The starting design is a nanobody of 124 residues, modelled against an anti-sigma factor from an Acidimicrobiales bacterium. Residues are numbered sequentially along each chain, not by an antibody convention.

Target sequence: MSDTVELTLPIRADLVVLARFAAATIASRADFDVEEIEDLRLAVDELCISVADGSADGRLELRFQREEDEVRVECSFVAAPGAERQDGWATDPQSELSNRIVDALVDEHGQDHDGGRQRAWLRKRRAQRPL

Starting nanobody sequence: QVQLVESGGGLVQAGGSLRLSCAASRRNYRILAMAWFRQAPGKEREFVAKIKWHRGTTTYGDSVKGRFTISRDKGKNTVYLQMDSLKPEDTAVYYCAALVVREVGGSYRYYEYWGQGTQVTVSS

Predicted starting complex, target first:
């Protein structure tokens, strides 16, 4: 069975909590344990920060997908109408820290440009449980 | 502040083995990953190995792959580096590093901490 949740948020720190709740909910449906749920929540928070790259004008579009025991999350930045897009520096030191944080928490992750928009993504699979 | 205490360095003949340990002090934080780096005199610091704390997934630098093994004991907050088939080129100060997170007032704060280093010397 699969689940898909789409979420659109303004770029505001107090509203990013909604992304954390969505992450926790979909991870619970993938039967993640407590540590895995917390790791995914942290990773999603960081994913959103990295894509926004300090921008205050625009929105985040998130897509959460569950397929059996795997969760995939995509986050895209959509600039406000008329706003000039600031291309994030590929070598930005803040991006390096965010990349290391996400890398510690998930199985795979990356960044790219989808349709000209900055996008970051991650995949996390449920940990194998001992008997 | 997190304190990282390395041990296990020393002098060893080429072809020998050493095991490094690095214990992280306990406080209100979660370890996300720990890693080993090394720096030889006159050279830049080089990545050696990393382990994701929860999952246990490991990553190695090309120069040590197949010879070094990183592991951890979550109960002791300790990471290990088993170094086998040592070469004179492995001579360096080895540093332990930790990426941690703390929750402060409902916000997450991330920190990178470094140990003081332990000398490994491999003689011909």
């Amino acid at each position: 069975m699969s689940d898909t949740v789409e979420l659109t948020l303004p770029i505001r720190a107090d509203l990013v909590v909604l992304a954390r709740f969505a992450a926790a909910t979909i991870a619970s449906r993938a039967d993640f344990d407590v540590e895995e749920i917390e790791d995914l929540r942290l990773a999603v928070d960081e994913l959103c920060i990295s894509v926004a790259d300090g921008s205050a004008d625009g929105r985040l579009e998130l897509r959460f997908q569950r397929e059996e025991d795997e969760v995939r999350v995509e986050c895209s930045f959509v600039a406000a109408p008329g706003a000039e897009r600031q291309d994030g520096w590929a070598t930005d030191p803040q991006s390096e820290l965010s990349n290391r944080i996400v890398d510690a928490l998930v199985d795979e992750h990356g960044q790219d440009h989808d349709g000209g928009r900055q996008r970051a993504w991650l995949r996390k699979r449920r940990a194998q449980r001992p008997l | 502040q997190v304190q990282l205490v390395e041990s296990g360095g020393g002098l060893v003949q080429a072809g020998g083995s050493l095991r490094l340990s690095c214990a992280a002090s306990r406080r209100n934080y979660r370890i996300l990953a720990m890693a080993w780096f090394r720096q030889a005199p006159g050279k830049e610091r080089e990545f050696v190995a990393k382990i994701k704390w929860h999952r246990g997934t490991t990553t190695y630098g090309d120069s040590v792959k197949g010879r070094f093994t990183i592991s951890r004991d979550k109960g002791k907050n300790t990471v290990y580096l088993q170094m086998d088939s040592l070469k004179p080129e492995d001579t360096a100060v080895y540093y332990c590093a930790a990426l941690v997170v703390r929750e402060v007032g409902g916000s997450y704060r991330y920190y990178e901490y470094w140990g003081q280093g332990t000398q490994v010397t491999v003689s011909s």

The nanobody lies across two helical stretches of the target. One is strongly acidic: the binder's R30 (CDR1) forms a salt bridge with its D39, H54 (CDR2) rests against E35 and hydrogen-bonds to D39, and the framework residue K74 pairs with E35. Y108 of CDR3 covers the nonpolar L42 of the same helix. The other stretch is more hydrophobic, and here the binder's L32 meets the target's L105, L99 and Y110 meet I101, and E112 lies along L97 while pairing with R100. Toward the end of this helix, the binder's K50 pairs with the target's D103, and K52 hydrogen-bonds to the backbone of D103 and V106. The binder's R55 reaches beyond the helices to the target's D107, R125 and A127, while also pairing with E36.

All structures and effects described here come from computational prediction, not from measurement. Each candidate carries one or more binder mutations and is compared with the incumbent, the best design up to that point.

The first candidate carries Y108F in CDR3, which is predicted to improve binding. Phenylalanine covers the target's L42 as tyrosine did, and the only other difference is that the binder's K52 no longer rests against D103. A ring without a hydroxyl is a reasonable partner for leucine, but the contacts do not really explain the gain. This candidate becomes the incumbent.

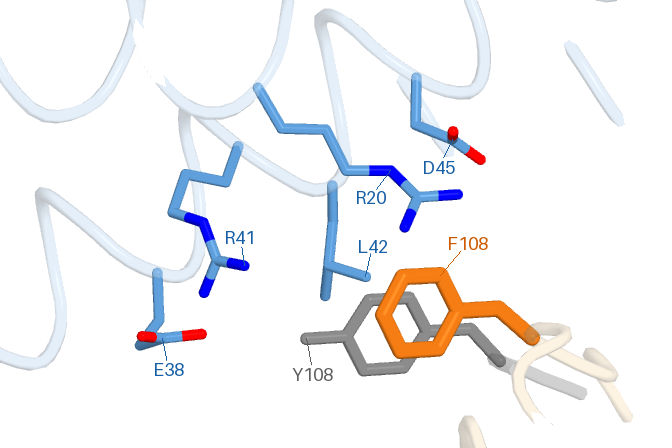
Y108F beside the target's L42, E38 and D45, with the old side chain in gray, the new one in orange and target residues in blue. Here and below, any dashes link polar atoms that lie close in one sampled model; the discussion ignores those that don't recur across predictions.

R30K, H54T and F108Y are introduced together, and the predicted effect is positive. In the incumbent, R30 only grazes the target's E38, D39 and L42, whereas lysine lies against E38 and L42 and forms a salt bridge with D39. Threonine at 54 keeps the contact with E35 and the hydrogen bond to D39 using a smaller side chain. The restored tyrosine at 108 touches D45 as well as L42. Lysine's flexible chain and positive tip plausibly suit this acidic helix, although the mutations are not tested separately. The new incumbent differs from the start by R30K and H54T.

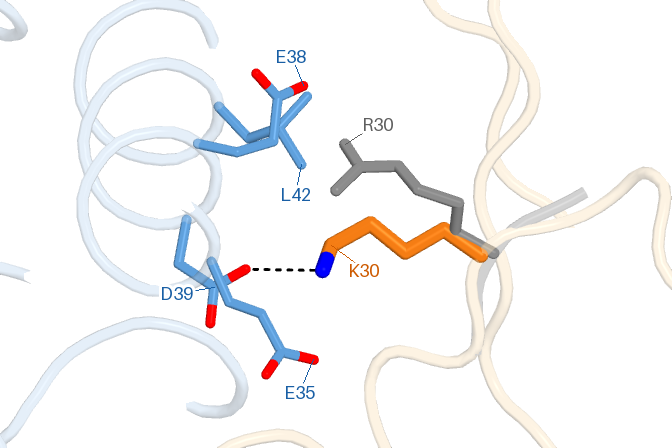
R30K with the target's E35, E38, D39 and L42.

With S107V in CDR3, predicted binding is unchanged. Neither serine nor valine makes a lasting contact with the target, so the added hydrophobic surface appears to have no partner. The incumbent is retained.

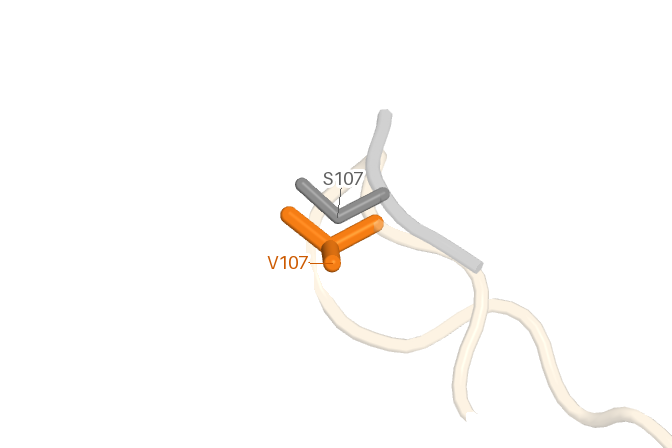
S107V, with no target residue near enough to be drawn.

The combination of K30Y, G106N and Y108F is predicted to be severely damaging. Tyrosine at 30 gives up the salt bridge with the target's D39 and the contacts with E38 and L42, and finds no replacement. N106 gains a backbone hydrogen bond to the target's R20, while F108 keeps the contacts of tyrosine. Since Y108F was favorable earlier, the loss of lysine from the acidic helix is the likeliest cause, though G106N cannot be excluded.

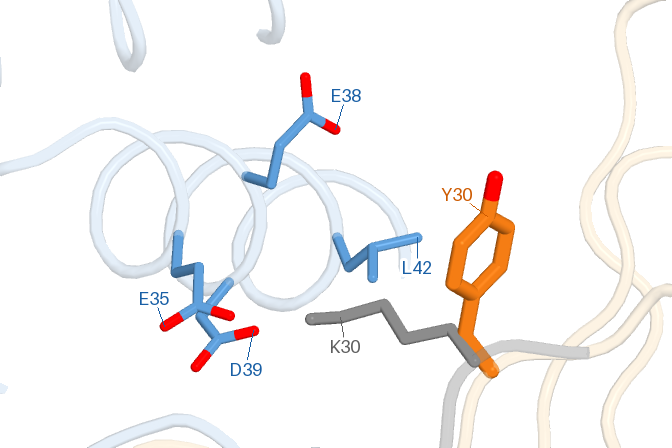
K30Y with the target's E35, E38, D39 and L42.

L32I, T54R and V101H, one mutation in each CDR, together have a strongly negative predicted effect. The nanobody can no longer be placed reliably, so the new contacts are unknown. In the incumbent, L32 meets the target's L105, T54 sits against E35 and D39, and V101 brushes L42. Arginine might seem suited to the acidic residues, but it is much longer than threonine and may not fit. The damage cannot be assigned to any one mutation.

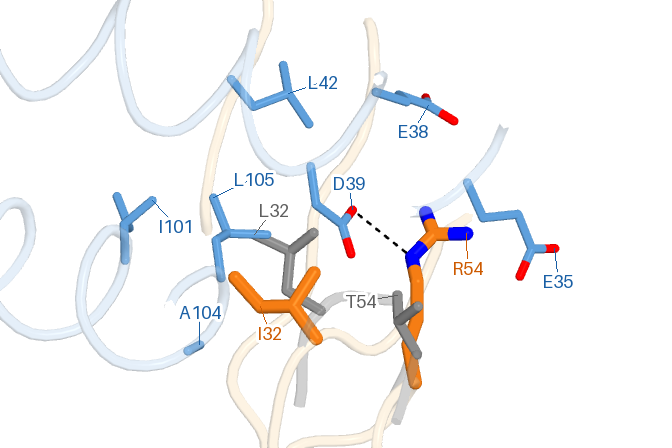
T54R and L32I with the target's E35, D39, I101 and L105.

R55S, in CDR2, is predicted to be tolerated, with no net change. Arginine forms salt bridges with the target's E36 and D107, hydrogen-bonds to the backbone of R125 and rests against A127, and serine keeps none of this. However, arginine also brings its positive charge close to the target's K124. That repulsion, together with the cost of ordering a long side chain, may offset its favorable contacts. The incumbent stands.

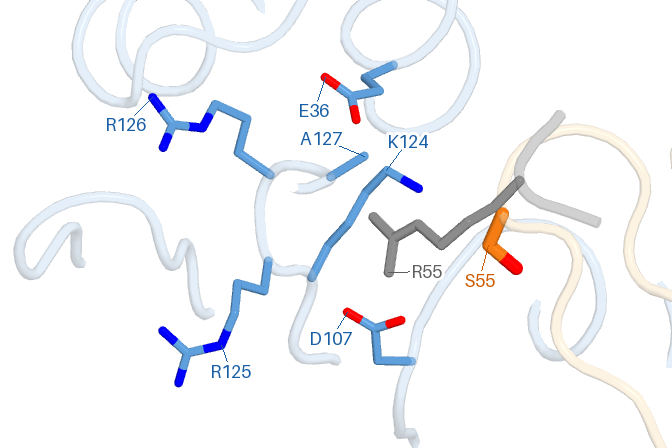
R55S with the target's E36, D107, K124, R125 and A127.

For E112P in CDR3, predicted binding is sharply reduced. Glutamate lays its aliphatic stem along the target's L97 and pairs its carboxylate with R100, whereas proline makes only a glancing contact with R100. Loss of the salt bridge is a plausible explanation, and proline may also distort the base of the loop by restricting its backbone.

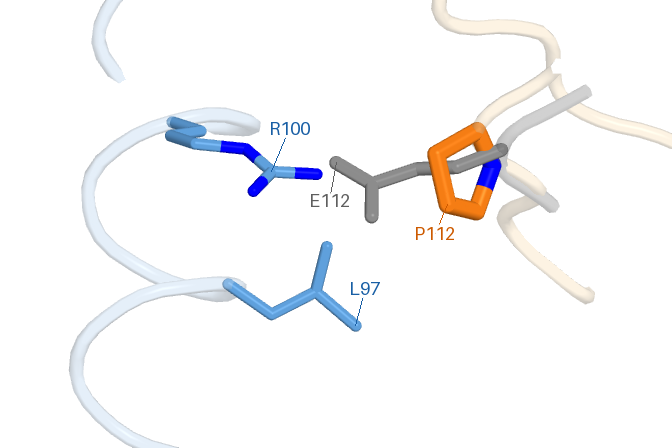
E112P with the target's L97 and R100.

A candidate combining K52N, T54S and G106L is predicted to impair binding. Asparagine at 52 still touches the target's A104 but loses the hydrogen bonds to the backbone of D103 and V106. The binder's R55 shifts to take these over and to touch L105, leaving E36, K124 and R125. S54 keeps the contacts of threonine, and L106 gains a backbone hydrogen bond to the target's R20. Lysine's charged tip is well suited to carbonyl groups at the end of a helix, and the rearrangement may compensate only partly, but the other mutations may also contribute.

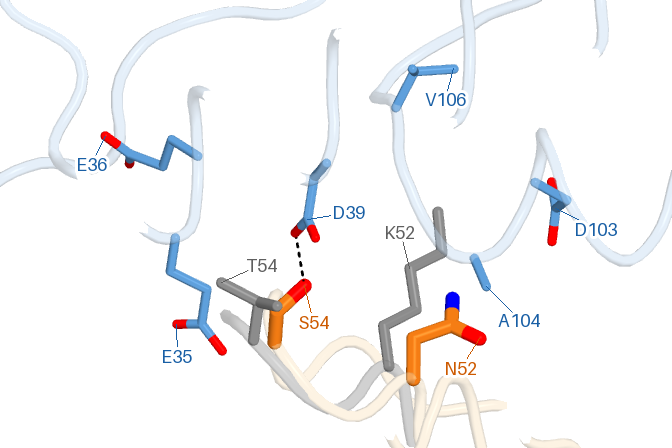
K52N and T54S with the target's E35, D39, D103, A104 and V106.

When A33I, L99W and E112L are combined, the predicted effect is strongly negative, and the model finds no dependable arrangement of the complex. All three positions face the more hydrophobic helix, where the binder's A33 lightly touches A104, L99 meets I101, and E112 engages L97 and R100. Larger residues at 33 and 99 could crowd this surface, and leucine at 112 cannot form a salt bridge. Any of these could be responsible.

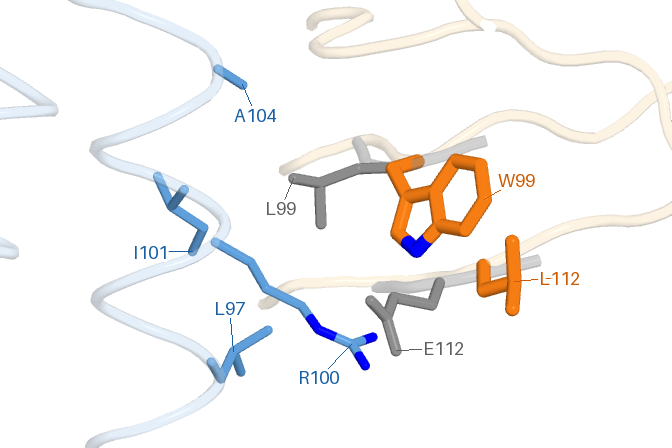
L99W and E112L with the target's L97, R100, I101 and A104.

G106P leaves predicted binding essentially where it was. Glycine has no persistent contact with the target, and proline only skims the target's R20. This part of CDR3 seems to accept a more rigid backbone without benefiting from it, and the mutation is not carried forward.

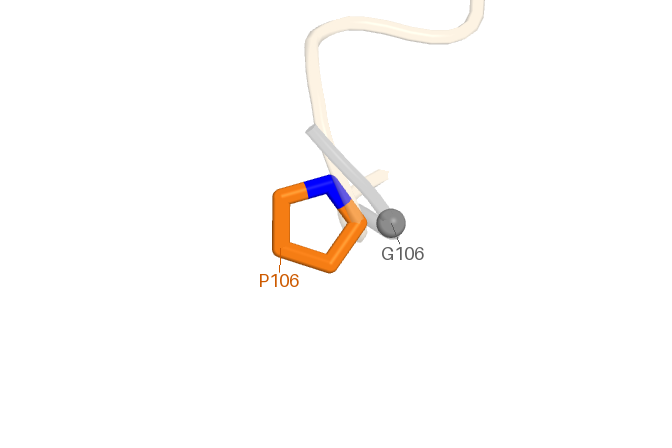
G106P, with no target residue within drawing range.

The next candidate contains L32I, R55D and E112D, a set predicted to be tolerated without gain. Isoleucine at 32 keeps the target's L105 and adds I101 and A104. Aspartate at 55 loses the contacts of arginine and lies near the like-charged D107. Aspartate at 112 loses L97 but preserves the salt bridge with R100, which suggests that charge is the more important feature there. Gains and losses may cancel, yet the result does point toward T54R or V101H, more than L32I, as the source of the earlier damage. The incumbent is kept.

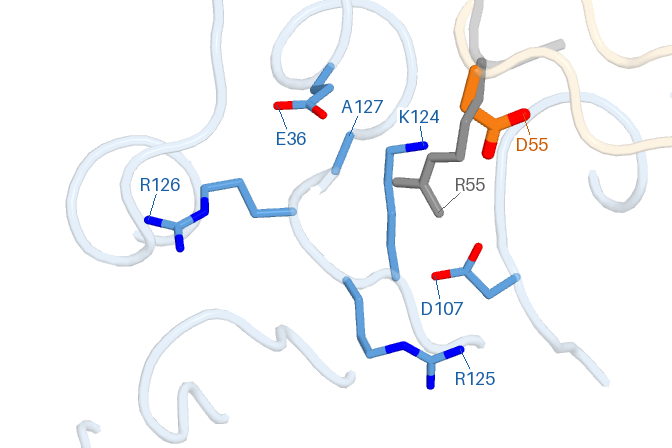
R55D with the target's E36, D107, K124 and R125.

L99W on its own is predicted to impair binding. Leucine in this CDR3 position meets the target's I101, while tryptophan lies against R100 instead. The binder's L32 picks up a contact with I101, and E112 loses its contact with L97. The indole ring appears too bulky to fit as leucine does. The loss is smaller than when A33I and E112L accompanied it, so at least one of those probably added to that damage.

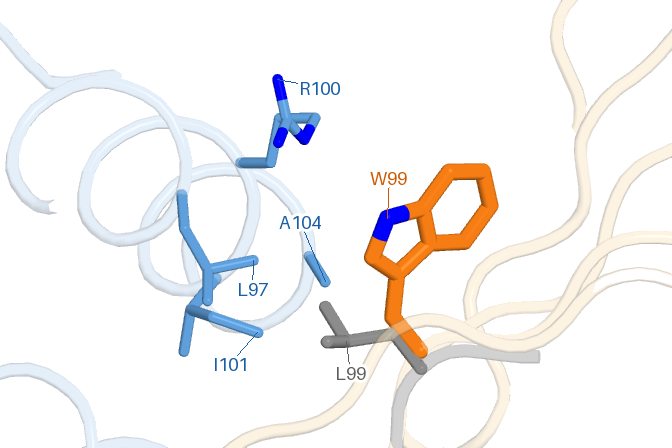
L99W with the target's L97, R100, I101 and A104.

Predicted binding is also reduced by T54S alone. Serine retains the contact with the target's E35 and the hydrogen bond to D39, and the only contact lost is a distant one, between the binder's E112 and the target's L97. The local contacts therefore offer no explanation, although threonine's methyl group may fill space or steady the hydroxyl. This mutation could account for some or all of the decline seen when it accompanied K52N and G106L.

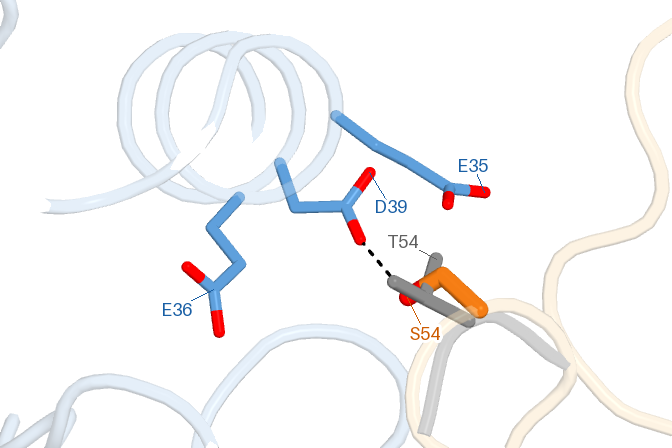
T54S with the target's E35, E36 and D39.

Together, T54S, R55D and V101Y are predicted to be highly damaging, and the position of the nanobody becomes uncertain. T54S is unfavorable alone, while R55D was tolerated in another combination. V101Y puts a large ring where valine just reaches the target's L42. Both candidates with a larger residue at binder position 101 fare very poorly, which hints at limited room, but both also alter T54.

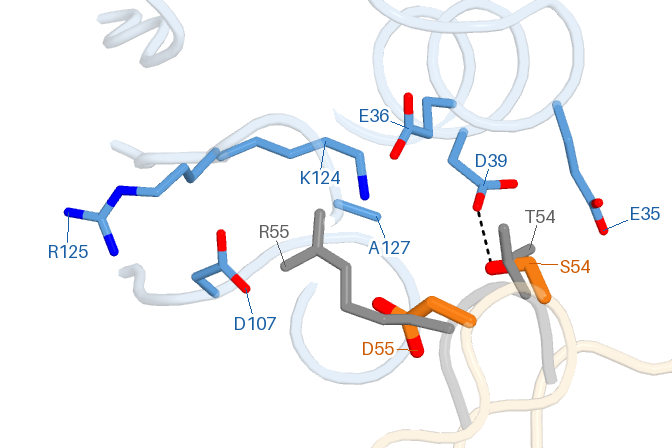
R55D and T54S with the target's E35, E36, D39, D107 and K124.

T54I, G106N and Y108G form another candidate, for which predicted binding is greatly reduced. No trustworthy model of the complex results. Isoleucine lacks the hydroxyl that T54 offers to the target's D39, and glycine removes the ring that covers L42 and D45. Both changes would be expected to loosen the hold on the acidic helix, although their effects cannot be separated from each other or from G106N.

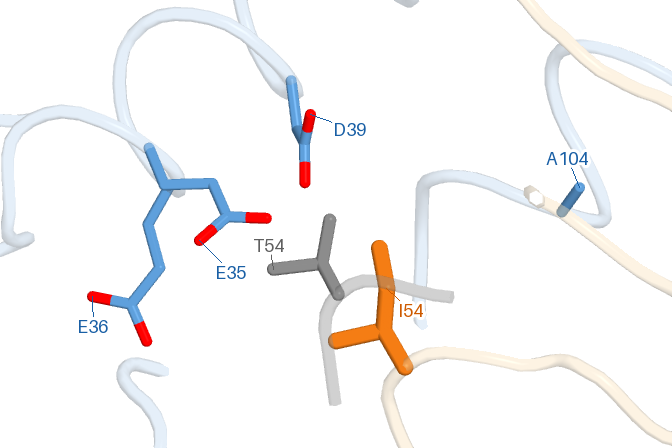
T54I with the target's E35, E36, D39 and A104.

The single CDR1 mutation L32E has a large negative predicted effect. Leucine rests against the target's L105, and with glutamate in its place the complex is no longer predicted with confidence. A carboxylate here would probably be partly buried among nonpolar residues, with the target's acidic D39 nearby. Together with the tolerance of isoleucine, this suggests that position 32 needs an aliphatic side chain.

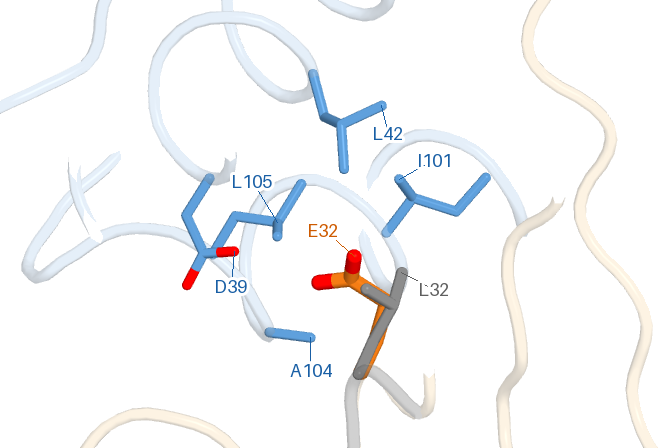
L32E, overlaid on the incumbent's pose, with the target's D39, L42, I101, A104 and L105.

R55H is predicted to be advantageous. Histidine hydrogen-bonds to the target's E36 and rests against both E36 and A127, giving up arginine's salt bridges, its bond to the R125 backbone and its close approach to K124. The neighboring T54 gains a hydrogen bond to the target's E35. Serine also avoided K124 yet brought no gain, so the advantage seems to lie in relieving the repulsion while still engaging E36 and A127. This candidate becomes the incumbent.

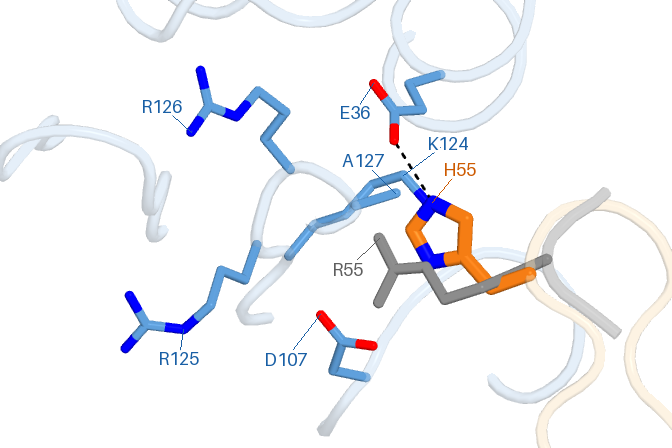
R55H with the target's E36, D107, K124 and A127.

K52H, L99Y and Y110L in combination are predicted to impair binding severely, leaving no credible placement of the nanobody. In the incumbent, K52 bonds to the backbone of the target's D103 and V106, L99 lies against R100 and I101, and Y110 also meets I101. Histidine may be too short to replace lysine, and exchanging the aliphatic and aromatic residues may spoil the fit around I101. This agrees with the earlier results at 52 and 99, without isolating a cause.

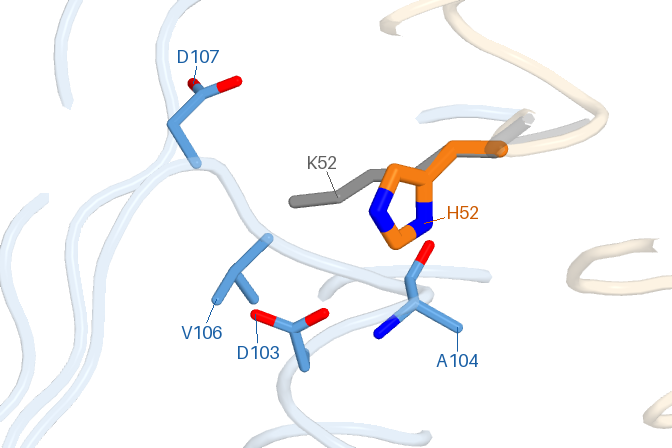
K52H, overlaid on the incumbent's pose, with the target's D103, A104, V106 and D107.

The best design overall is thus the R55H candidate, which differs from the start by R30K, H54T and R55H. Its predicted binding is greatly improved over the starting design, and its interface is modelled with confidence. In this model the binder's K30 forms salt bridges with the target's E35, E38 and D39.

Final nanobody sequence: QVQLVESGGGLVQAGGSLRLSCAASRRNYKILAMAWFRQAPGKEREFVAKIKWTHGTTTYGDSVKGRFTISRDKGKNTVYLQMDSLKPEDTAVYYCAALVVREVGGSYRYYEYWGQGTQVTVSS

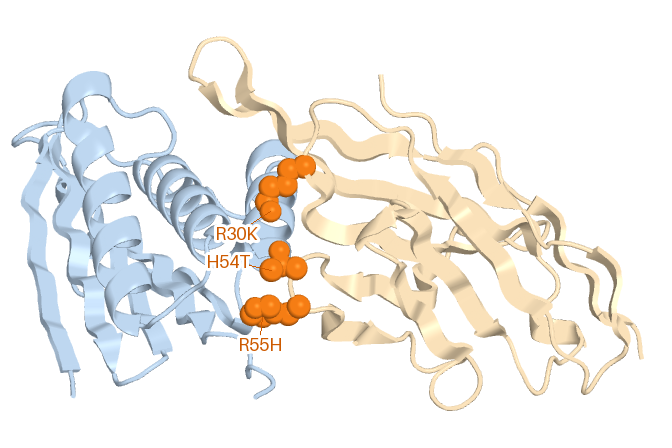
The final complex, with the target in pale blue, the binder in pale orange and the side chains that differ from the start as orange spheres.

The predictions favor a binder that meets the target's acidic helix with positive charge and compact hydrogen-bonding groups: lysine at 30, threonine at 54 and histidine at 55, supported by K74. An aromatic ring at 108, either tyrosine or phenylalanine, covers the target's L42. Against the other helix they favor leucine or isoleucine at 32, leucine at 99 and an acidic residue at 112 to pair with R100. The binder's K50, K52 and Y110 complete this side of the interface, though none is tested alone. Positions 106 and 107 offer no gain from the single mutations tried.

The clearest things to avoid are a negative charge at 32, proline at 112, tryptophan at 99 and serine at 54. Removing the charge at 30, replacing K52 and enlarging V101 also appear unfavorable, but that evidence comes only from candidates with several mutations.